# Side-chain substitutions in a minibinder against 7,8-dihydroneopterin aldolase

The target is 7,8-dihydroneopterin aldolase from Propionibacterium.

Target sequence: MPGKLVPGRTRIVVNGLRVMARHGVLPGERVEEQPFVIDVELIVDEPDADELSRAVSYADIARRAVRQVETAPVNLIETLAARIADSCRELPGIHAVAVCVHKPQAPIGFPFQDVSVTVVRDSGNTEQPA

Starting binder sequence: GAAERQGERYLARLRELVRETRSAAQLRFILRLYRAVFAHARKRRASGEPDPGETPEDAALLEWFLDNEARFQVAFAEGERRVAELEQ

Predicted structure:
């Protein structure tokens, strides 16, 4: 769970964004598409009024995540998760973000249901790290 | 150089996956992934056009694959026998 959910904050979750892309370390993974599934969880400020301009848009979260998956291939899904998390942190009022990237067709050589990696970004209680 | 070292790692990894994979479906997928590189490399060589965003190391690696294809074909044959065994 990224960040602490305290009064005045809310949790937004977008689960199950399925995107076809070419990430991976095996040579054919850059040639053939495979599915990736993205889950994003944010801790943000509660909107102070019932207006879209006062809320973090879950459509914007989804758009950012999908765009990051569709851009330049990377070797590790850790890198992809970090890239998505860093993009989502640019939204206003973000206190924390967790991104889980699933790679259900990972070519690991064993039967399995899923493979995933989660990256967390939060500011903690210290604001200005160098 | 660096392309040769990376290519050797890919071949060693393929040999390892052929020995260790316990799922026919996974092994077929792995073999397809490796074979796709050769189809891609041949198309690139024939066209003479670099891939978008291609580095000199990427190009050298593709040429290395083509130069060493016979070694991969041995592993592919072993992989196909293993797939048949796993399907029994």
């Amino acid at each position: 769970m990224p960040g602490k959910l305290v009064p005045g904050r809310t949790r937004i979750v977008v689960n199950g964004l399925r995107v076809m892309a070419r990430h991976g370390v095996l040579p054919g993974e850059r040639v053939e598409e495979q599915p990736f599934v993205i889950d994003v969880e944010l801790i943000v400020d509660e909107p102070d009024a019932d207006e879209l301009s006062r809320a973090v848009s879950y459509a914007d979260i989804a758009r950012r995540a999908v765009r990051q998956v569709e851009t330049a291939p990377v070797n590790l899904i850790e890198t992809l998760a970090a890239r998505i998390a860093d993009s989502c942190r640019e939204l206003p009022g973000i206190h924390a973000v967790a991104v889980c990237v699933h790679k259900p067709q990972a070519p690991i050589g064993f039967p399995f249901q899923d493979v995933s990696v989660t990256v967390v970004r939060d500011s903690g209680n210290t604001e200005q790290p160098a | 150089g660096a392309a040769e070292r990376q290519g050797e790692r890919y071949l060693a990894r393929l040999r390892e996956l052929v020995r260790e994979t316990r799922s026919a479906a996974q092994l077929r997928f792995i073999l397809r992934l490796y074979r796709a590189v050769f189809a891609h490399a041949r198309k690139r060589r024939a066209s003479g056009e670099p891939d978008p965003g291609e580095t000199p190391e990427d190009a050298a690696l593709l040429e290395w694959f083509l130069d060493n294809e016979a070694r991969f074909q041995v592993a592919f044959a072993e992989g196909e026998r293993r797939v048949a065994e796993l399907e029994q």

All structures and changes in binding described here come from computation rather than experiment.

## Helix 2 and its neighbours

Trial 1 applies I30T/R32M/L33R to the starting design, the initial template, and is predicted to diminish binding greatly. On binder helix 2, I30 and L33 originally touch target P107, while R32 forms a salt bridge with target E32. The variant cannot be placed reliably, perhaps because it sacrifices both nonpolar packing and a charge pair.

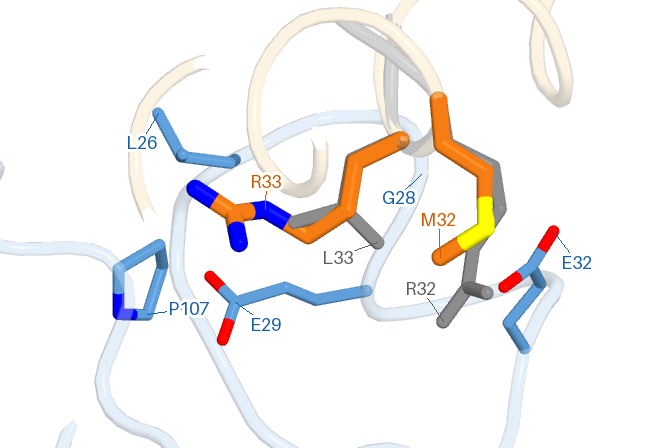
Binder L33R/R32M, overlaid on the template's pose, with old side chains gray, new ones orange and target L26, G28, E29, E32 and P107 blue. Only one of the repeated predictions is pictured each time, with dashes for its possible hydrogen bonds; only those that persist from model to model count as bonds in the text.

With I30M/R32E/F65L in trial 2, predicted binding is far weaker. No dependable pose emerges. Reversing the charge at binder position 32 could repel target E32, although the side chains meeting target P107 and P27 change too.

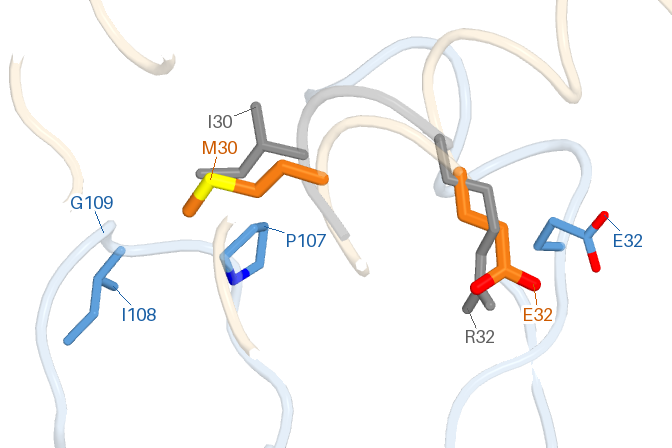
Binder I30M/R32E beside target E32, P107, I108 and G109.

Trial 3, R13D/R22I/S23I, is predicted to be very harmful. In the template, binder R13 grazes target L26, and binder loop residues R22 and S23 rest on target F110 and P111. Branched isoleucines might distort the loop's backbone hydrogen bond to target G109, but the new geometry is uncertain.

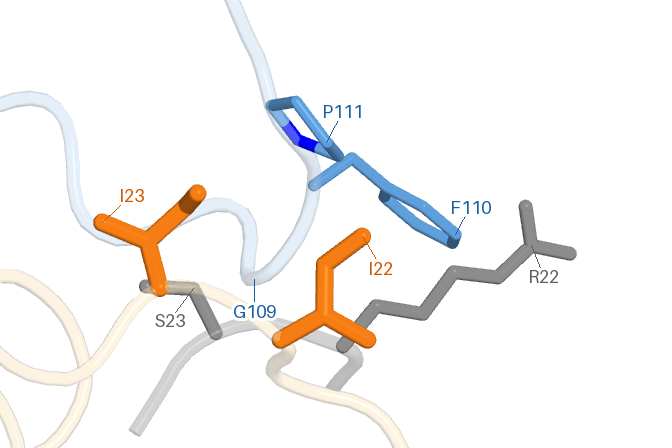
Binder R22I/S23I with target G109, F110 and P111.

In trial 4, Y10W is predicted to be harmless but no improvement, so the template stands. On binder helix 1, tyrosine touches target P27 and hydrogen-bonds to the backbone of target V25. Tryptophan loses that bond but spreads across target V25, L26 and P27, plausibly an even exchange.

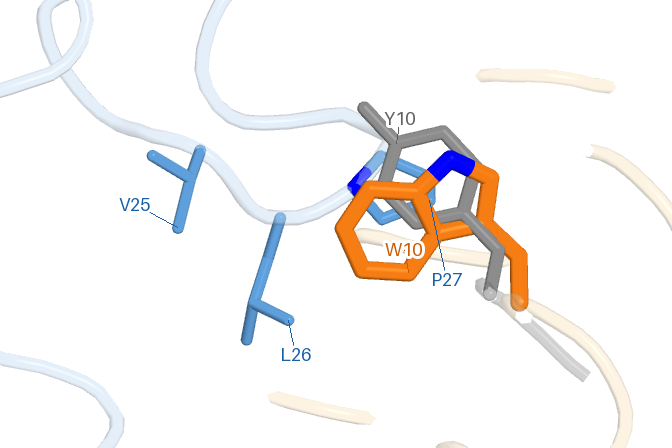
Binder Y10W with target V25, L26 and P27.

Q26K/H40V, in trial 5, is predicted to destabilize the complex severely. Binder Q26 normally hydrogen-bonds to the target backbone at A106, I108 and G109, and binder H40 meets target V31. Lysine cannot both donate and accept hydrogen bonds as an amide does, a possible explanation, though the pose is unresolved and neither substitution is isolated.

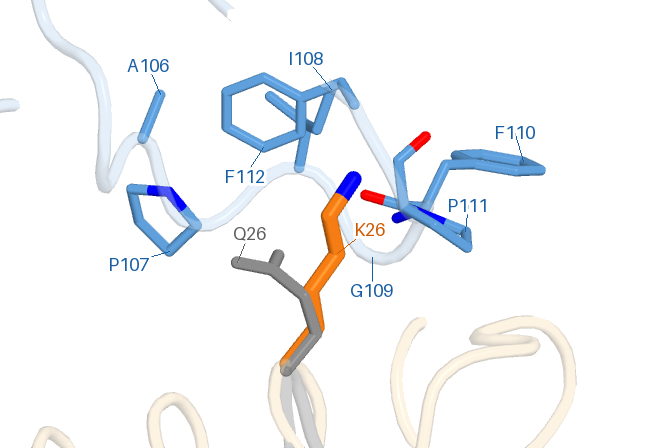
Binder Q26K, overlaid on the template's pose, with target A106 through F112.

Predicted binding is weaker with R13Y/R22Y/I30L in trial 6. These substitutions remove positive charges near target L26 and F110 and reshape the side chain against target P107. Without a trustworthy pose, the cause remains open.

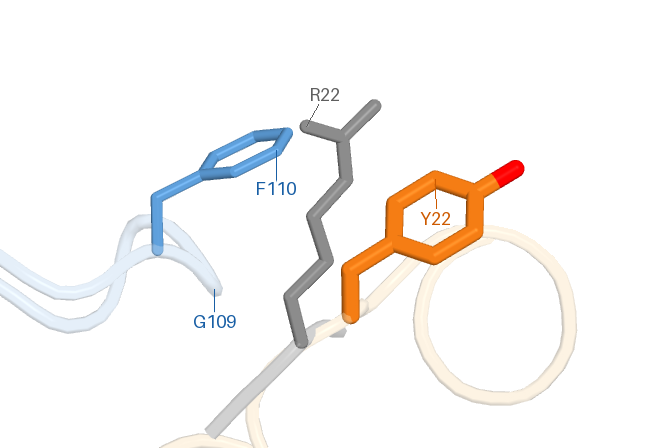
Binder R22Y beside target G109 and F110.

Trial 7 makes L33H alone and is predicted to diminish binding sharply. Leucine lies between target P107 and target G28, E29 and E32. Although the variant's placement is uncertain, a rigid, polar imidazole probably suits this space less well than an aliphatic chain.

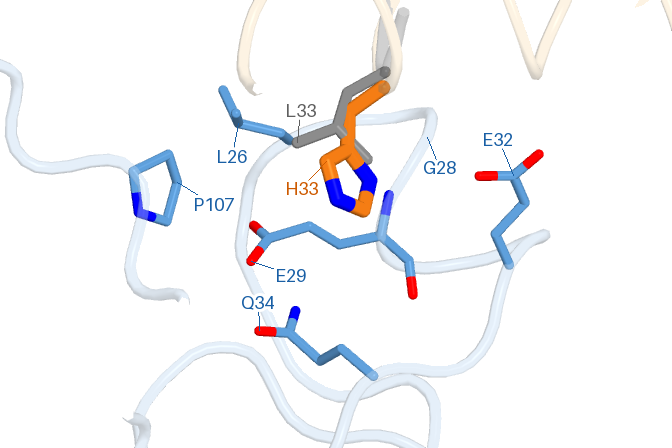
Binder L33H among target L26, G28, E29, E32, Q34 and P107.

## Around target G109, P27 and P107

Trial 8, T21S, is predicted to boost binding and gives a new template. Both threonine and serine touch target G109, but binder S23 now gains a backbone-to-backbone hydrogen bond with that glycine. Removing a methyl group may let the binder loop settle closer.

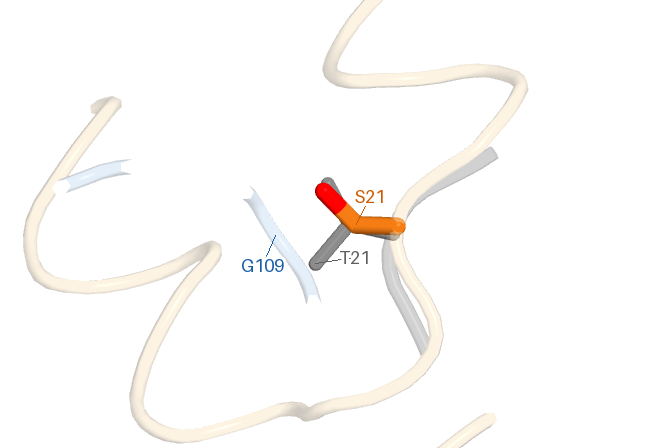
Binder T21S beside target G109.

In trial 9, S21H/F65Y is predicted to be strongly harmful. No reliable pose results. Histidine may crowd target G109 where serine fits, or the added hydroxyl on binder helix 3 may disturb the contact with target P27.

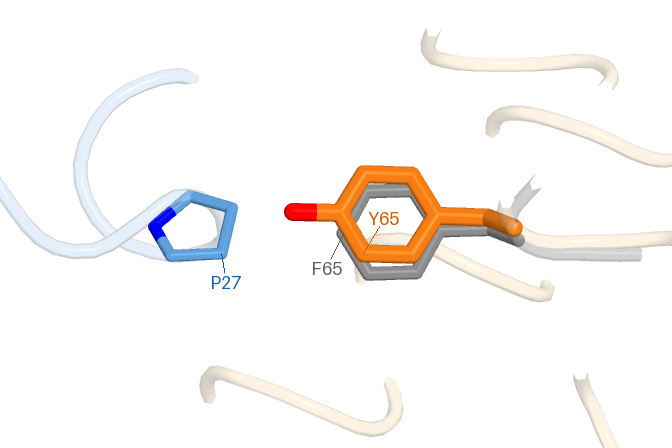
Binder F65Y beside target P27.

Y10N/L61N, in trial 10, is predicted to stabilize the complex, and both substitutions are kept. In the current template, binder Y10 only leans on target P27, a contact the smaller asparagine preserves. Binder position 61, on helix 3, has no lasting target contact before or after, so the contacts leave the gain unexplained.

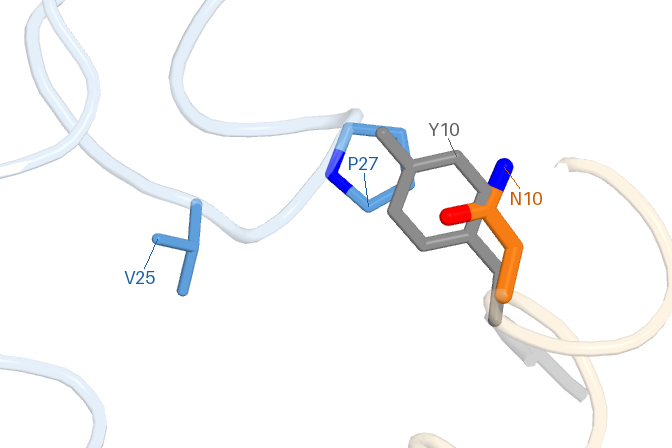
Binder Y10N with target V25 and P27.

With F29Y in trial 11, predicted binding is stronger, and tyrosine joins the template. This helix 2 ring stays against target P107, as suits an aromatic beside proline. Its contact with target Q105 is absent from this model, as is that of binder S23 with target P111, so no new interaction accounts for the benefit.

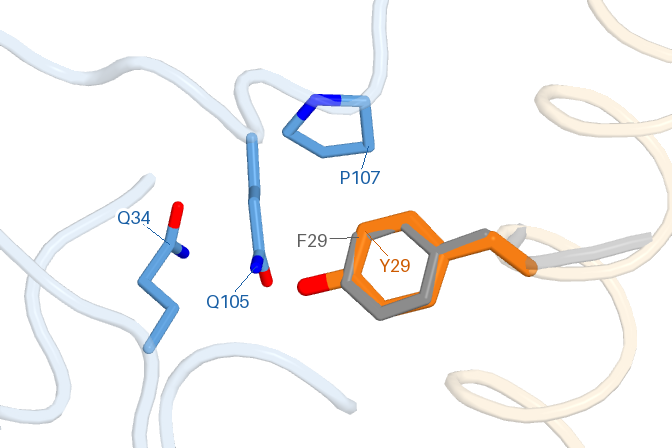
Binder F29Y with target Q34, Q105 and P107.

Trial 12, G1S/R13K/L62G, is predicted to be helpful and is carried forward. Binder R13, by now touching target L26 and hydrogen-bonding to the backbone of target V25, gives way to a lysine that only brushes L26. Binder positions 1 and 62 make no persistent target contact in either form. Elsewhere, binder D51 gains a salt bridge with target R22, binder D58 meets target R30 and binder S23 regains target P111, while binder Y34 leaves target P27. A shift in the binder may bring its acidic residues toward these arginines, but no single substitution can be credited.

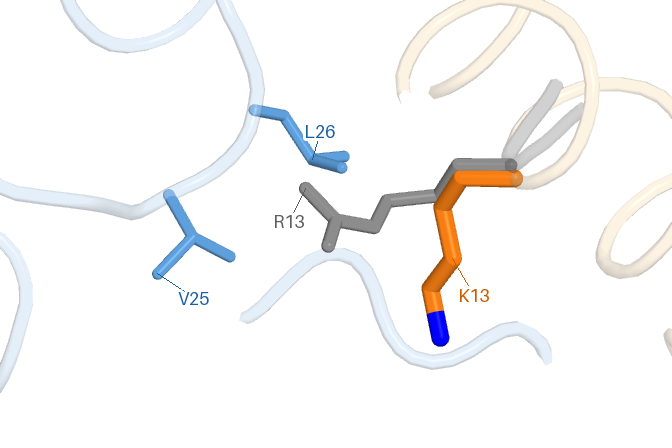
Binder R13K with target V25 and L26.

## Around target L26, R30 and E32

In trial 13, L17Y is predicted to destabilize the complex markedly. Leucine on binder helix 1 contacts target L26. Tyrosine keeps that contact, reaches target I108 and hydrogen-bonds to the backbone of target P107, while binder S23 gains target F110. These additions do not explain the loss, though the ring may be too bulky here.

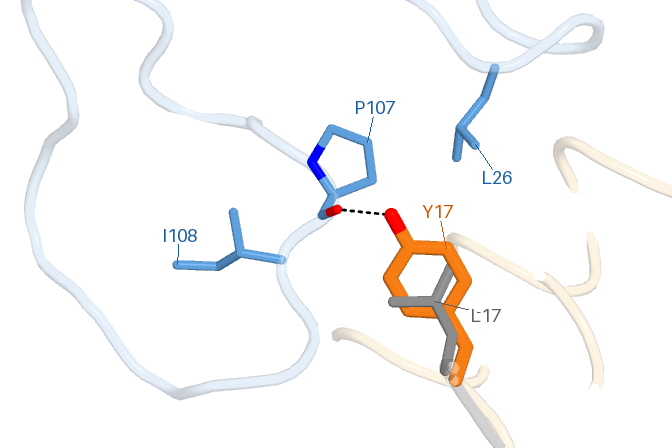
Binder L17Y with target L26, P107 and I108.

Trial 14, I30L/D51Q/T55W, is predicted to diminish binding. Binder position 30 still touches target P107, and the loop tryptophan covers target A72 and P73, where threonine only skims P73. However, neutral glutamine forfeits the salt bridge to target R22, and binder S23 leaves target P111, losses that may outweigh the added packing.

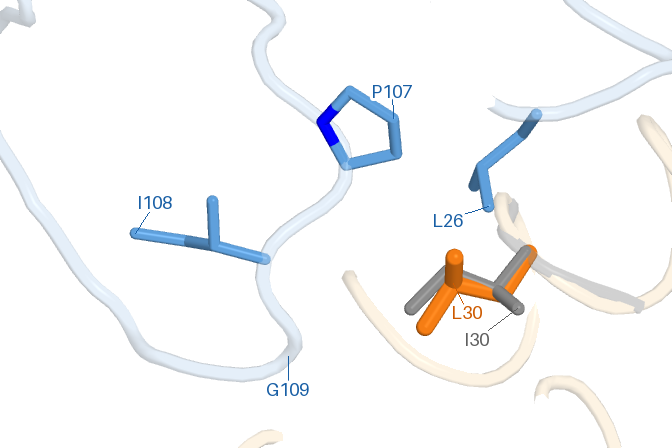
Binder I30L with target L26, P107, I108 and G109.

Predicted binding is much weaker with L33K/H40L in trial 15. Lysine gains a salt bridge to target E32 and a hydrogen bond to its backbone, but gives up leucine's contact with target P107. Binder position 40 stays on target V31. Together with L33H, this suggests that nonpolar packing matters more at binder position 33 than charge pairing, although H40L may contribute.

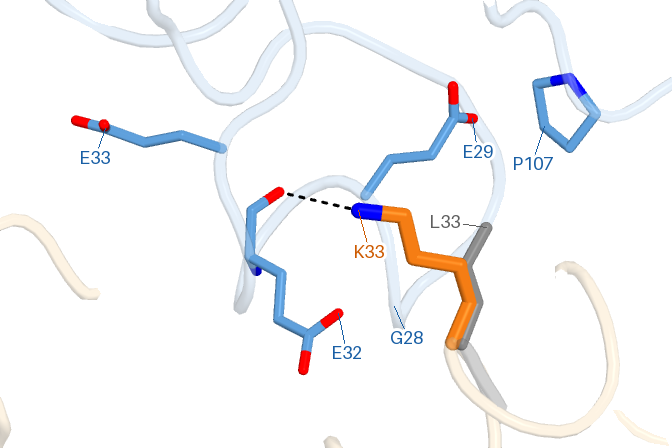
Binder L33K among target G28, E29, E32, E33 and P107.

L17F/V37L/D58N, in trial 16, is predicted to be highly harmful. Phenylalanine extends from target L26 to I108, and leucine, like valine, touches target P27. Asparagine loses the salt bridge to target R30, and binder D51 also parts from target R22. Lost charge pairs and another ring at binder position 17 are both plausible causes.

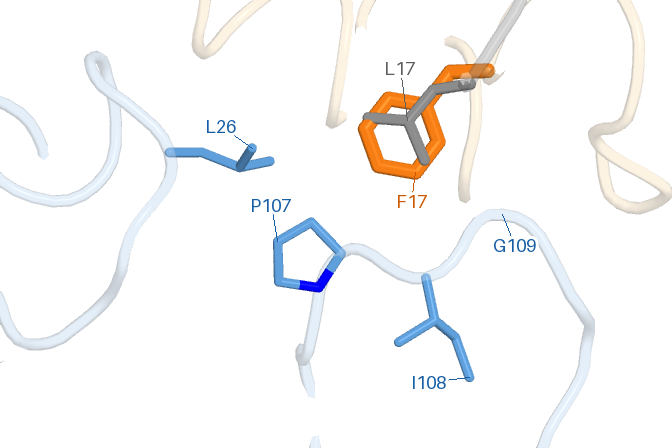
Binder L17F with target L26, P107, I108 and G109.

Trial 17, K13I/Y29I/I30V, is predicted to diminish binding greatly. Binder Y29 lies against target Q105 and P107 in the template, whereas isoleucine scarcely reaches either. Binder position 13 remains marginal, and valine keeps target P107. Losing the ring may unseat the wider interface, since binder L17, D51 and D58 also lose contacts despite some new packing along helix 2.

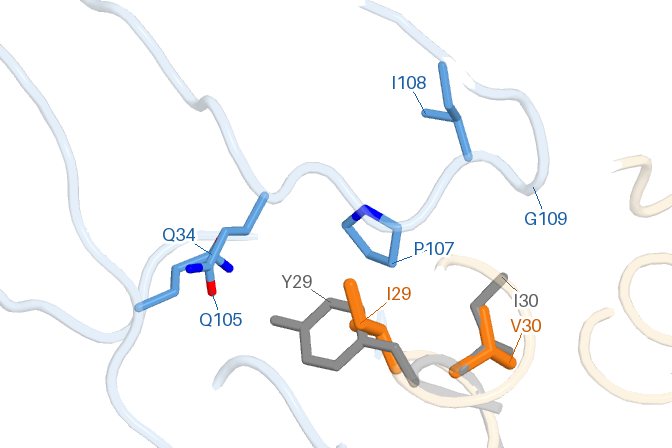
Binder Y29I/I30V with target Q34, Q105, P107, I108 and G109.

## The interface as a whole

The best design is the template from trial 12, carrying G1S/Y10N/R13K/T21S/F29Y/L61N/L62G. Its interface is modelled with confidence, and its predicted binding is far stronger than that of the starting design.

Final binder sequence: SAAERQGERNLAKLRELVRESRSAAQLRYILRLYRAVFAHARKRRASGEPDPGETPEDAANGEWFLDNEARFQVAFAEGERRVAELEQ

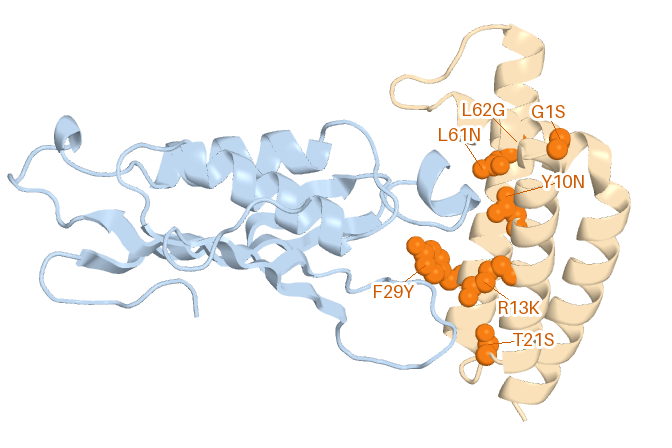
The final complex, with the target pale blue, the binder pale orange and side chains that differ from the start as orange spheres.

The predictions favor a binder whose helix 2 holds the target loop around P107 through an amide at position 26, an aromatic ring at 29, preferably tyrosine, and aliphatic side chains at 30 and 33. Alongside it, they favor a small serine at binder position 21, with the backbones of binder R22 and S23 bonding to target G109. Binder L17 covers target L26, binder N10, V37 and F65 gather around target P27, and binder H40 meets target V31.

Complementary charges also appear favored: binder R32 with target E32, binder D51 with target R22, and binder D58 with target R30. Support for these pairs, as for binder Q26 and I30, comes only from combined substitutions. The clearest things to avoid are an aromatic ring at binder position 17 and a polar or charged residue at binder position 33, where even variants that gain hydrogen bonds are predicted to bind much more weakly.